# Designing an antibody Fv against a Streptomyces DUF2283 protein

This site on a DUF2283 domain-containing protein from Streptomyces poses a problem of mixed chemistry. A glycine-rich loop with few side chains lies beside strands that carry acidic, basic and hydrophobic groups close together. A binder has to fit both surfaces and compensate for the water it displaces from them.

Target: MTPERYELVFADGAEGEEDVVIVSRTEYTGAGGHPVYVDPSGIVRAEISDQGEVRILASGAGQVPARVLRARALS

Starting Fv: VH: QVQLVQSGAEVKKPGASVKVSCKAFGYTFTSNLIHWVRQAPGQGLEWVGWINPKNGNTNYAQKFQGRVTMTRDTSISTAYMELSRLRSDDTAVYYCARYDFYPIPQLIWGQGTMVTVSS VL: DIQMTQSPSSVSASVGDRVTIACRASESVGIFLNWYQQRPGKAPQLLIYAASNLKSGVPSRFSGSGSGTDFTLTINSLQPEDFATYYCQQDFGSHITFGGGTKLEIK

In silico complex, binder last:
Amino acid sequence: MTPERYELVFADGAEGEEDVVIVSRTEYTGAGGHPVYVDPSGIVRAEISDQGEVRILASGAGQVPARVLRARALS
Amino acid sequence: QVQLVQSGAEVKKPGASVKVSCKAFGYTFTSNLIHWVRQAPGQGLEWVGWINPKNGNTNYAQKFQGRVTMTRDTSISTAYMELSRLRSDDTAVYYCARYDFYPIPQLIWGQGTMVTVSS
Amino acid sequence: DIQMTQSPSSVSASVGDRVTIACRASESVGIFLNWYQQRPGKAPQLLIYAASNLKSGVPSRFSGSGSGTDFTLTINSLQPEDFATYYCQQDFGSHITFGGGTKLEIK
Repeated sequence: MTPERYELVFADGAEGEEDVVIVSRTEYTGAGGHPVYVDPSGIVRAEISDQGEVRILASGAGQVPARVLRARALS
Repeated sequence: QVQLVQSGAEVKKPGASVKVSCKAFGYTFTSNLIHWVRQAPGQGLEWVGWINPKNGNTNYAQKFQGRVTMTRDTSISTAYMELSRLRSDDTAVYYCARYDFYPIPQLIWGQGTMVTVSS
Repeated sequence: DIQMTQSPSSVSASVGDRVTIACRASESVGIFLNWYQQRPGKAPQLLIYAASNLKSGVPSRFSGSGSGTDFTLTINSLQPEDFATYYCQQDFGSHITFGGGTKLEIK
């Protein structure tokens, strides 16, 4: 079963600070053949494997994609 | 070690079909896409499409829609690419490649299969 | 499909030279641009991923830069073993595509 949502935890550059974003499955796939997930604003976009491996495709206007610390599947 | 081993060279006449095989070793075959890329003699790399071995889903380059079929047999960890209605400009080395996107994005290539189409 | 255009198509250079190869995408691919080296008779090998990251074991004379639509591969202090064809490749979308290639000849 492909999860409908993930909780993504990002490092924001500040020591001890973590940003949490909830992303939902779209109809699109990435280069790895895995579903693309987006947050409600459409700013965070990620390809996530069935093993929970994450490739961030976008994480903010004009910014380099942020590093994901962990991803957790949500029902 | 991860390895993709392809079937041997083929010589075909125009109008025929060819089916190239790609057997995977050293990893769980269903965990990664298999991409197919070709290279005509002296020419650049041209993406043909991919197959997801887990569910059999495919995605083909527009140029090859209607002429290419990619399949797999998970029981023997083997992917296939079949190209029909061959023309002389289909002469190329055909590569299969495992796509890894984690931890780094890379293609892990098979040795290539030379397909020659001549009258 | 995202079109990748490389320039130049070939270059002739001497050992010790600096060589620069350009790659342009028809639409933004962010940083999802890789560089491959292909020696004659061999499958391509990854040099650089995500625009600027050297794959482990690749000599530091190779570097990559760029984002969006414009990317550059640079080889500093060219060595004889660098004779090969170089390809950019985008993996932003599900349809990966390659540039036309740049053949590097050592004169």

All structures and binding outcomes here come from calculation, not from experiment. Binder residues carry H: for the heavy chain or L: for the light chain, and numbering is sequential along each chain. Target residues have no prefix, so H34 is a target histidine.

At the start, the heavy chain covers the target loop from A31 to H34 and the strand around E53, while H:K54 forms a salt bridge with D50. The light chain meets R55, I56 and L57, along with G30, V64 and P65. Each variant is made from, and compared with, the best design so far, called the incumbent.

## 1. H:Y99W

H:Y99 in CDR-H3 rests against A31 and G32 of the target loop. With tryptophan in its place, computed binding goes down, and the starting design remains the incumbent. The variant cannot be placed reliably on the target, so its contacts are unknown. The larger indole may not fit so close to the loop backbone.

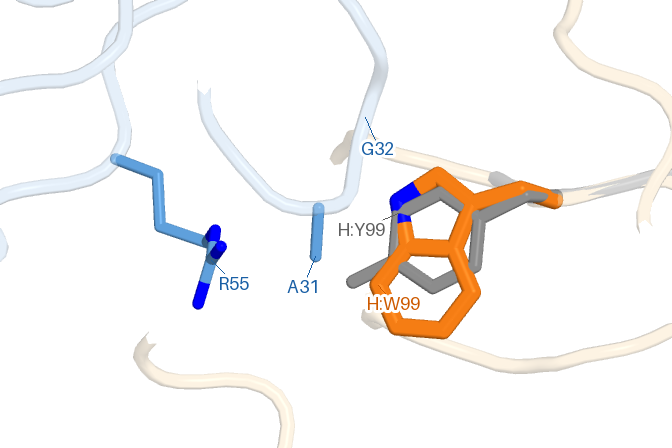
H:Y99W near A31, G32 and R55, with the old side chain gray, the new one orange and target residues blue. Throughout, dashed lines are the polar contacts of just the one model drawn; some don't hold up in repeat predictions, and the text doesn't count them.

## 2. H:S31N

H:S31 in CDR-H1 only grazes H34. The asparagine variant ranks better and becomes the incumbent.

H:N31 makes just light contact with G32, H34 and D50. Elsewhere, H:D100 gains a hydrogen bond to H34, and H:F101 exchanges packing on S49 for packing on E47. The benefit may come from these adjustments nearby, since the asparagine's own contacts explain little.

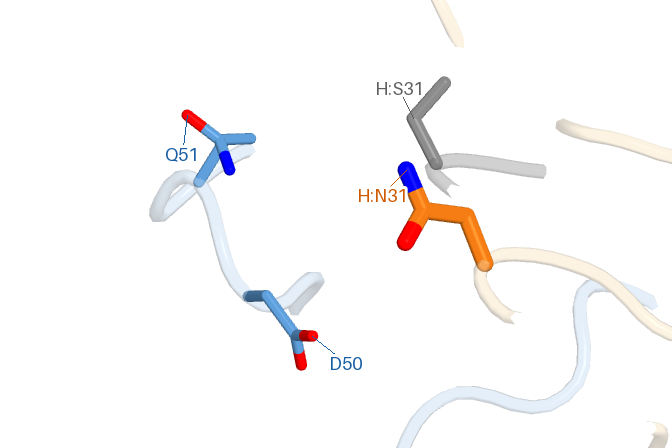
H:S31N with target residues D50 and Q51.

## 3. H:N32V

The next CDR-H1 residue, H:N32, lies at the edge of contact with G32 and H34. Valine is disfavored by the calculation and is not kept. No dependable pose emerges. One possibility is that the amide helps shape CDR-H1 in a way that a branched, nonpolar side chain cannot.

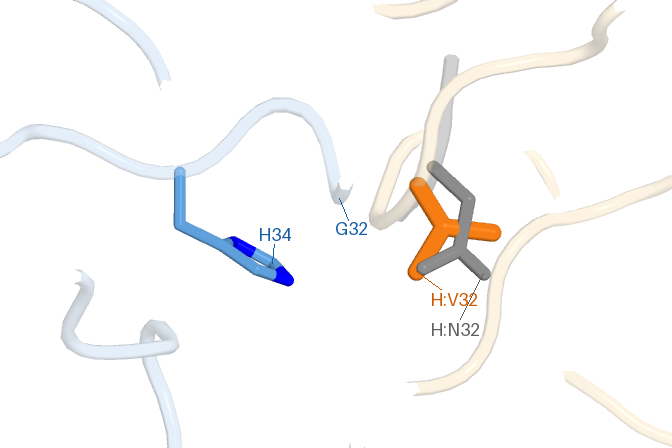
H:N32V with target residues G32 and H34.

## 4. L:F92L

L:F92 in CDR-L3 makes a hydrophobic contact with L57. Changing it to leucine leaves predicted binding about the same, and the incumbent keeps phenylalanine. The leucine only brushes R45, R55 and L57, which suggests that close aromatic packing is not essential here.

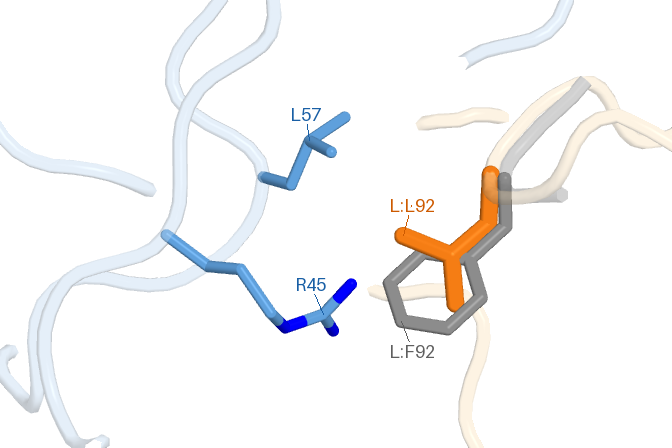
L:F92L with target residues R45 and L57.

## 5. H:F101K

H:F101 in CDR-H3 sits among H34, E47, E53, V54 and R55. With lysine here, the modelled interaction gets much weaker, and the substitution is dropped.

The model finds no convincing bound arrangement. Although the nearby glutamates could pair with an amine, a flexible lysine probably cannot replace the broad, flat surface that the ring lays against this patch.

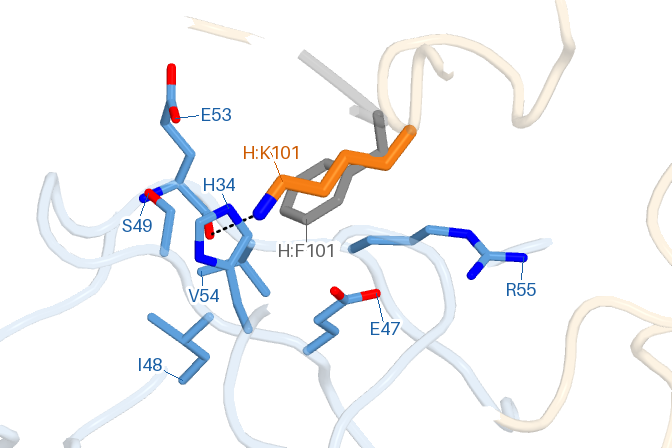
H:F101K with target residues H34, E47, I48, S49, E53, V54 and R55.

## 6. L:D91W

L:D91 in CDR-L3 holds R55 through a salt bridge and a backbone hydrogen bond. The tryptophan variant ranks far worse, so aspartate stays. Its pose is too uncertain to give new contacts. Tryptophan removes the arginine's charge partner and adds considerable bulk, and either change could account for the loss.

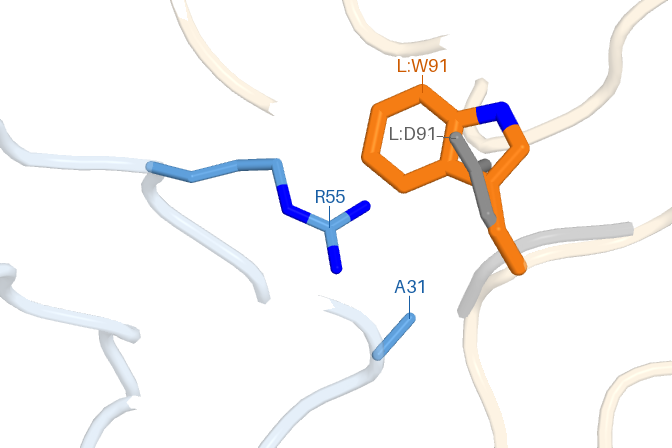
L:D91W laid onto the earlier design's pose, with target residues A31 and R55.

## 7. H:F101R

Arginine replaces the H:F101 ring that contacts H34, E47, E53, V54 and R55. Computed binding goes down sharply, and the incumbent stands. There is no trustworthy pose to inspect. The guanidinium group is planar, but it is costly to strip of water and may be repelled by the target's own R55.

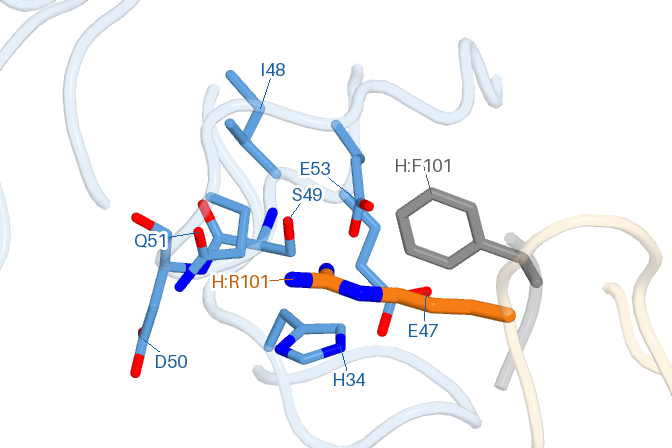
H:F101R laid onto the earlier design's pose, with target residues including H34, E47, D50 and E53.

## 8. H:Y102R

H:Y102 in CDR-H3 leans on E53. Predicted binding is weaker with arginine, and tyrosine is retained. A salt bridge to E53 is chemically conceivable, but the calculation gives no reliable structure to support one. The ring's packing may be worth more here than an opposite charge.

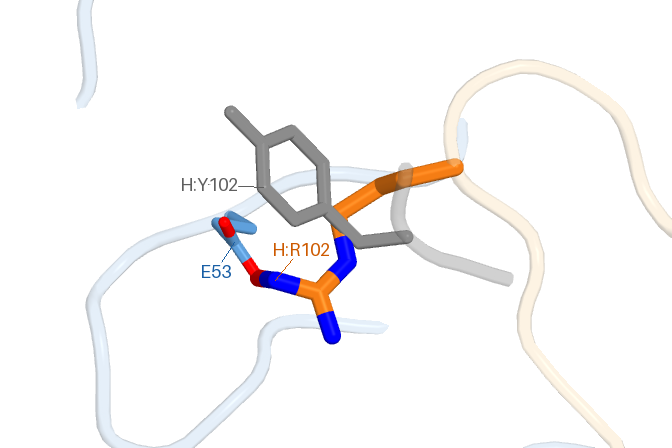
H:Y102R with target residue E53.

## 9. L:S94T

L:S94 in CDR-L3 lies against G30 in the target loop. Threonine ranks about the same and is not carried forward. It preserves the G30 contact, although H:H35 loses its hydrogen bond to the A31 backbone. The position appears to tolerate an extra methyl group beside the hydroxyl without profiting from it.

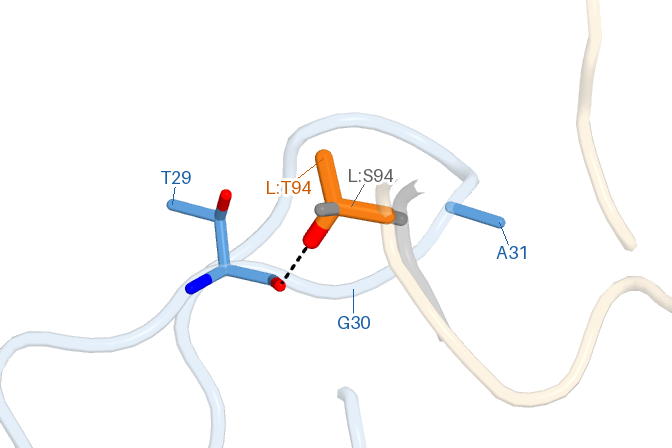
L:S94T with target residues T29, G30 and A31.

## 10. H:F101Y

This substitution adds a hydroxyl to H:F101, whose ring touches H34, E47, E53, V54 and R55. The modelled interaction gets weaker, though less severely than with lysine or arginine, and phenylalanine stays.

The variant's placement is uncertain. Keeping a ring may limit the damage, while the hydroxyl may lack either room or a hydrogen-bond partner.

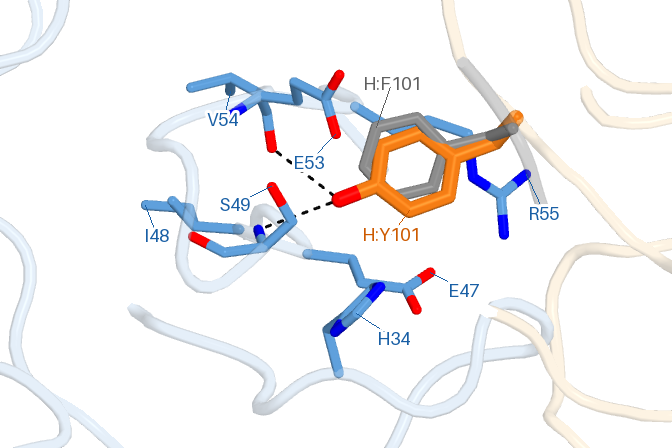
H:F101Y with target residues H34, E47, I48, S49, E53, V54 and R55.

## 11. H:L33Y

H:L33 in CDR-H1 lies along A31, G32 and G33. The calculation disfavors tyrosine here, leaving the incumbent unchanged. No well-defined complex results. This stretch of target is mostly backbone and probably offers no pocket for a large ring.

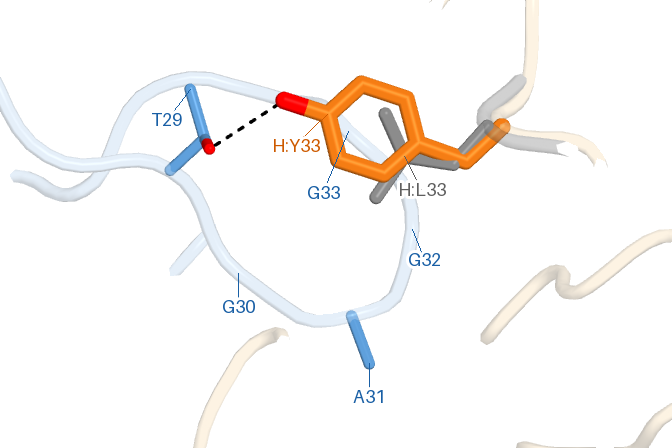
H:L33Y with the target loop from T29 to G33.

## 12. H:L33N

The same leucine, in contact with A31, G32 and G33, now becomes asparagine. Computed binding goes up, and the incumbent is now H:S31N + H:L33N.

H:N33 hydrogen-bonds to the A31 backbone and still rests on G32. H:N52 gains a hydrogen bond to the G33 backbone and H:F101 regains S49, while H:D100 loses its bond to H34. Asparagine is close to leucine in size, so it probably fits the same space while giving the loop's exposed peptide groups a polar partner.

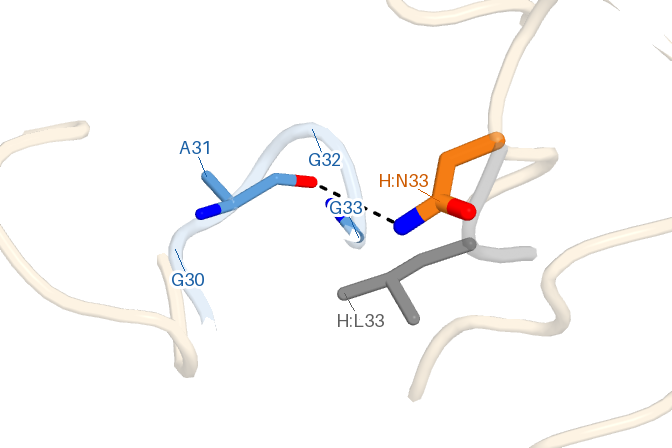
H:L33N with target residues G30, A31, G32 and G33.

## 13. L:S94A

Alanine removes the hydroxyl from L:S94, which sits against G30. This variant ranks worse and is set aside. The pose shifts, and the alanine only skims T29, G30 and A31. Since threonine is tolerated in the earlier incumbent, the hydroxyl may be what helps seat CDR-L3 on the loop.

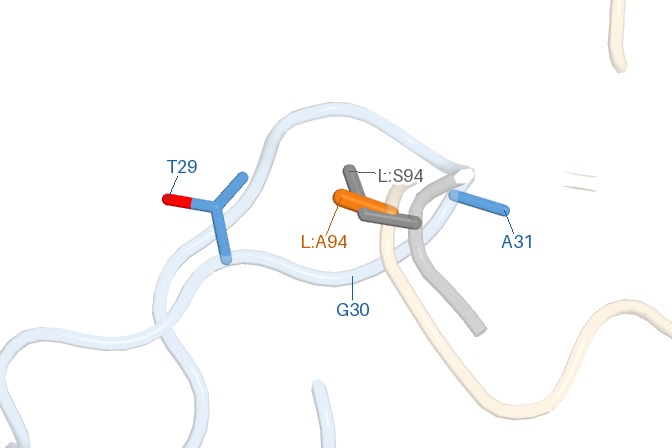
L:S94A with target residues T29, G30 and A31.

## 14. H:F101H

In the current incumbent, H:F101 contacts H34, E47, S49, E53 and R55. Predicted binding is weaker with histidine, which is not adopted.

The imidazole touches the same residues and adds a hydrogen bond to the E53 backbone. H:N33 also gains a backbone-to-backbone bond with G32, while L:I31 loses contact with P65. These contacts do not readily explain the decline. A smaller, more polar ring may pay more to shed water than the added bonds return.

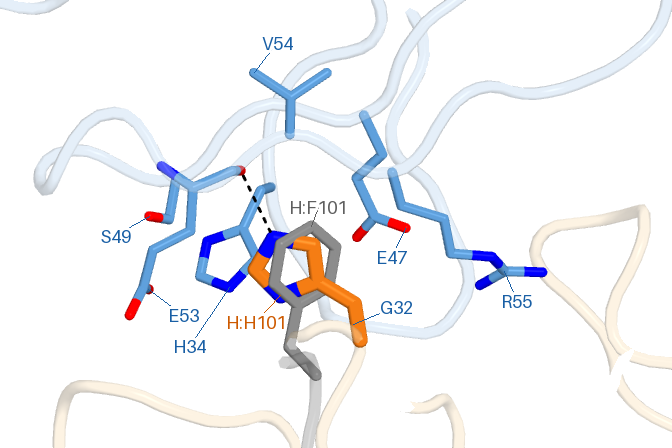
H:F101H with target residues G32, H34, E47, S49, E53, V54 and R55.

## 15. H:F101N

Asparagine puts a small, neutral amide where H:F101 meets H34, E47, S49, E53 and R55. It is strongly disfavored by the calculation, and the incumbent holds. The model does not settle on a credible pose. The amide is probably too short and too polar to stand in for the phenyl ring.

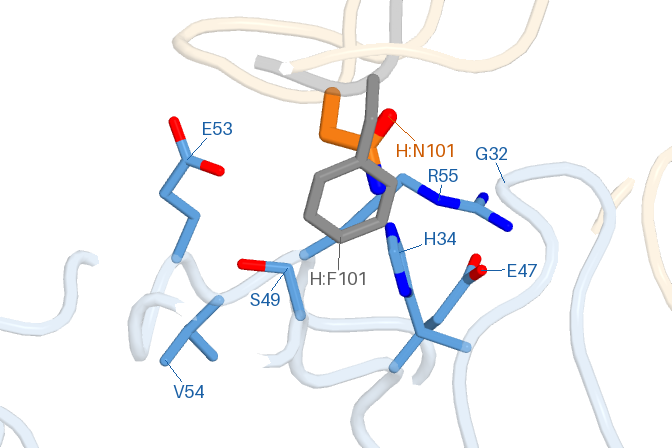
H:F101N with target residues G32, H34, E47, S49, E53, V54 and R55.

## 16. H:F101E

Glutamate brings a negative charge to the H:F101 site among H34, E47, S49, E53 and R55. The variant ranks far worse and is discarded. Its contacts cannot be assigned with confidence. Any attraction to R55 is likely outweighed by the lost ring and by repulsion from E47 and E53.

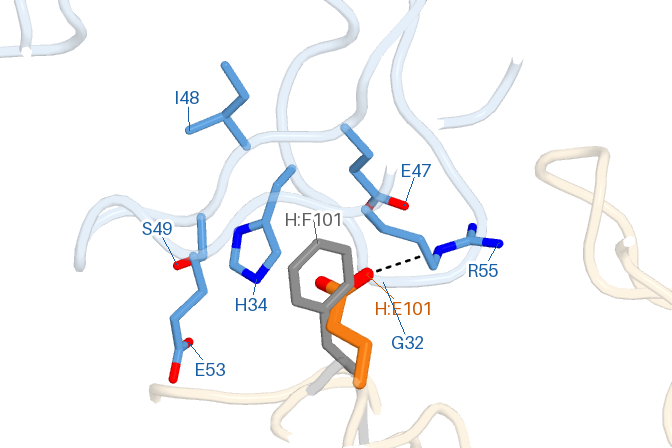
H:F101E with target residues G32, H34, E47, I48, S49, E53 and R55.

## 17. L:F32N

L:F32 in CDR-L1 presses against R55, L57 and P65. With asparagine in its place, the modelled interaction gets much stronger, and L:F32N joins the incumbent.

L:N32 hydrogen-bonds to the backbone of I56 and A58 while staying in contact with L57. In the heavy chain, H:Y99 gains a hydrogen bond to R55. The likely explanation is that the end of this target strand exposes peptide groups that an amide can satisfy and a phenyl ring cannot. Removing the ring may also let R55 settle differently.

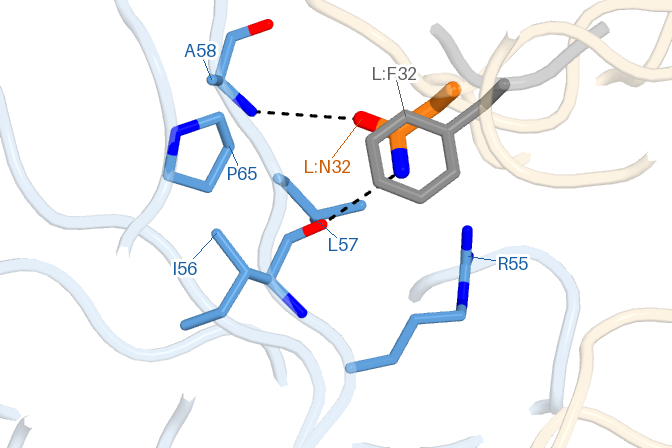
L:F32N with target residues R55, I56, L57, A58 and P65.

## 18. L:N53Y

L:N53 in CDR-L2 has no persistent contact with the target. Computed binding is essentially unchanged with tyrosine, so the incumbent stays. The new ring reaches P65, and L:N32 switches a backbone hydrogen bond from I56 to L57. Extra packing at this rim of the interface appears to add little.

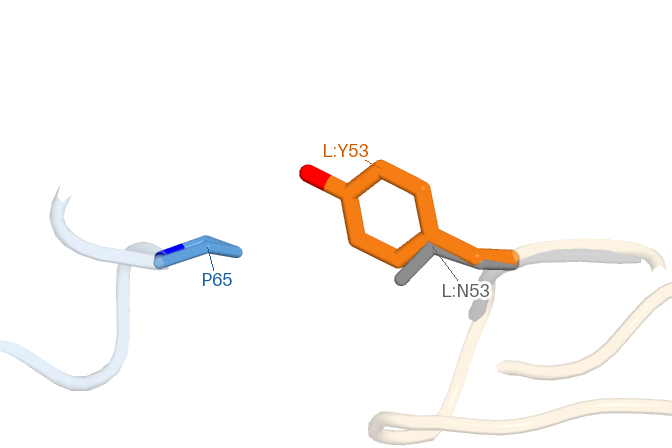
L:N53Y with target residue P65.

## The resulting design

The best design is H:S31N + H:L33N + L:F32N, from variant 17. Its predicted binding is far stronger than that of the starting Fv, and its interface is modelled with moderate confidence.

Final Fv: VH: QVQLVQSGAEVKKPGASVKVSCKAFGYTFTNNNIHWVRQAPGQGLEWVGWINPKNGNTNYAQKFQGRVTMTRDTSISTAYMELSRLRSDDTAVYYCARYDFYPIPQLIWGQGTMVTVSS VL: DIQMTQSPSSVSASVGDRVTIACRASESVGINLNWYQQRPGKAPQLLIYAASNLKSGVPSRFSGSGSGTDFTLTINSLQPEDFATYYCQQDFGSHITFGGGTKLEIK

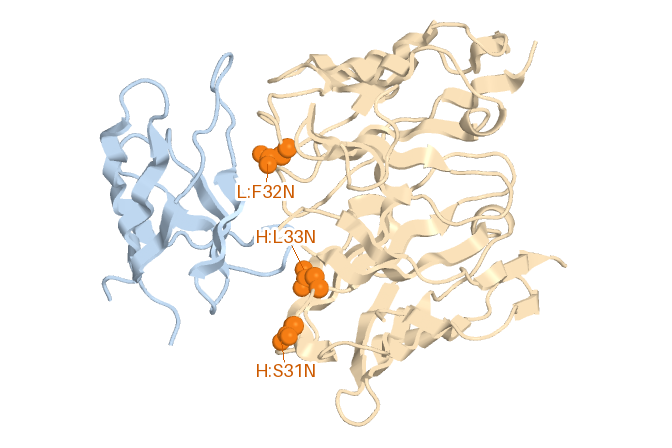
The whole final complex, with the target pale blue, the binder pale orange and the side chains that differ from the start as orange spheres.

## What this target wants from a binder

The predictions favor compact polar side chains where the target exposes its backbone. Asparagine at L:32 bonds to I56 and A58 and brings the largest computed gain. Asparagine at H:33 bonds to A31, with H:H35 and H:N52 also engaging the backbone of that loop. Asparagine is favored at H:31 too, perhaps indirectly. A small hydroxyl side chain suits L:94, where serine bonds to the T29 backbone in the final model.

On the charged face of the strands, the predictions favor phenylalanine at H:101 over every replacement tried. Other rings rank worse, and asparagine or a charge of either sign ranks far worse. Aspartate at L:91 is worth keeping as the partner of R55, as are the tyrosines at H:99 and H:102, although each is compared with only one alternative. The salt bridge from H:K54 to D50 persists but is untested. L:92 tolerates leucine and L:53 tolerates tyrosine, without predicted benefit.

The calculations argue against larger rings facing the glycine-rich loop at H:33 and H:99, tryptophan at L:91, valine at H:32 and alanine at L:94. They also disfavor trading the aromatic packing at H:101 or H:102 for a charge, even with an opposite charge nearby on the target.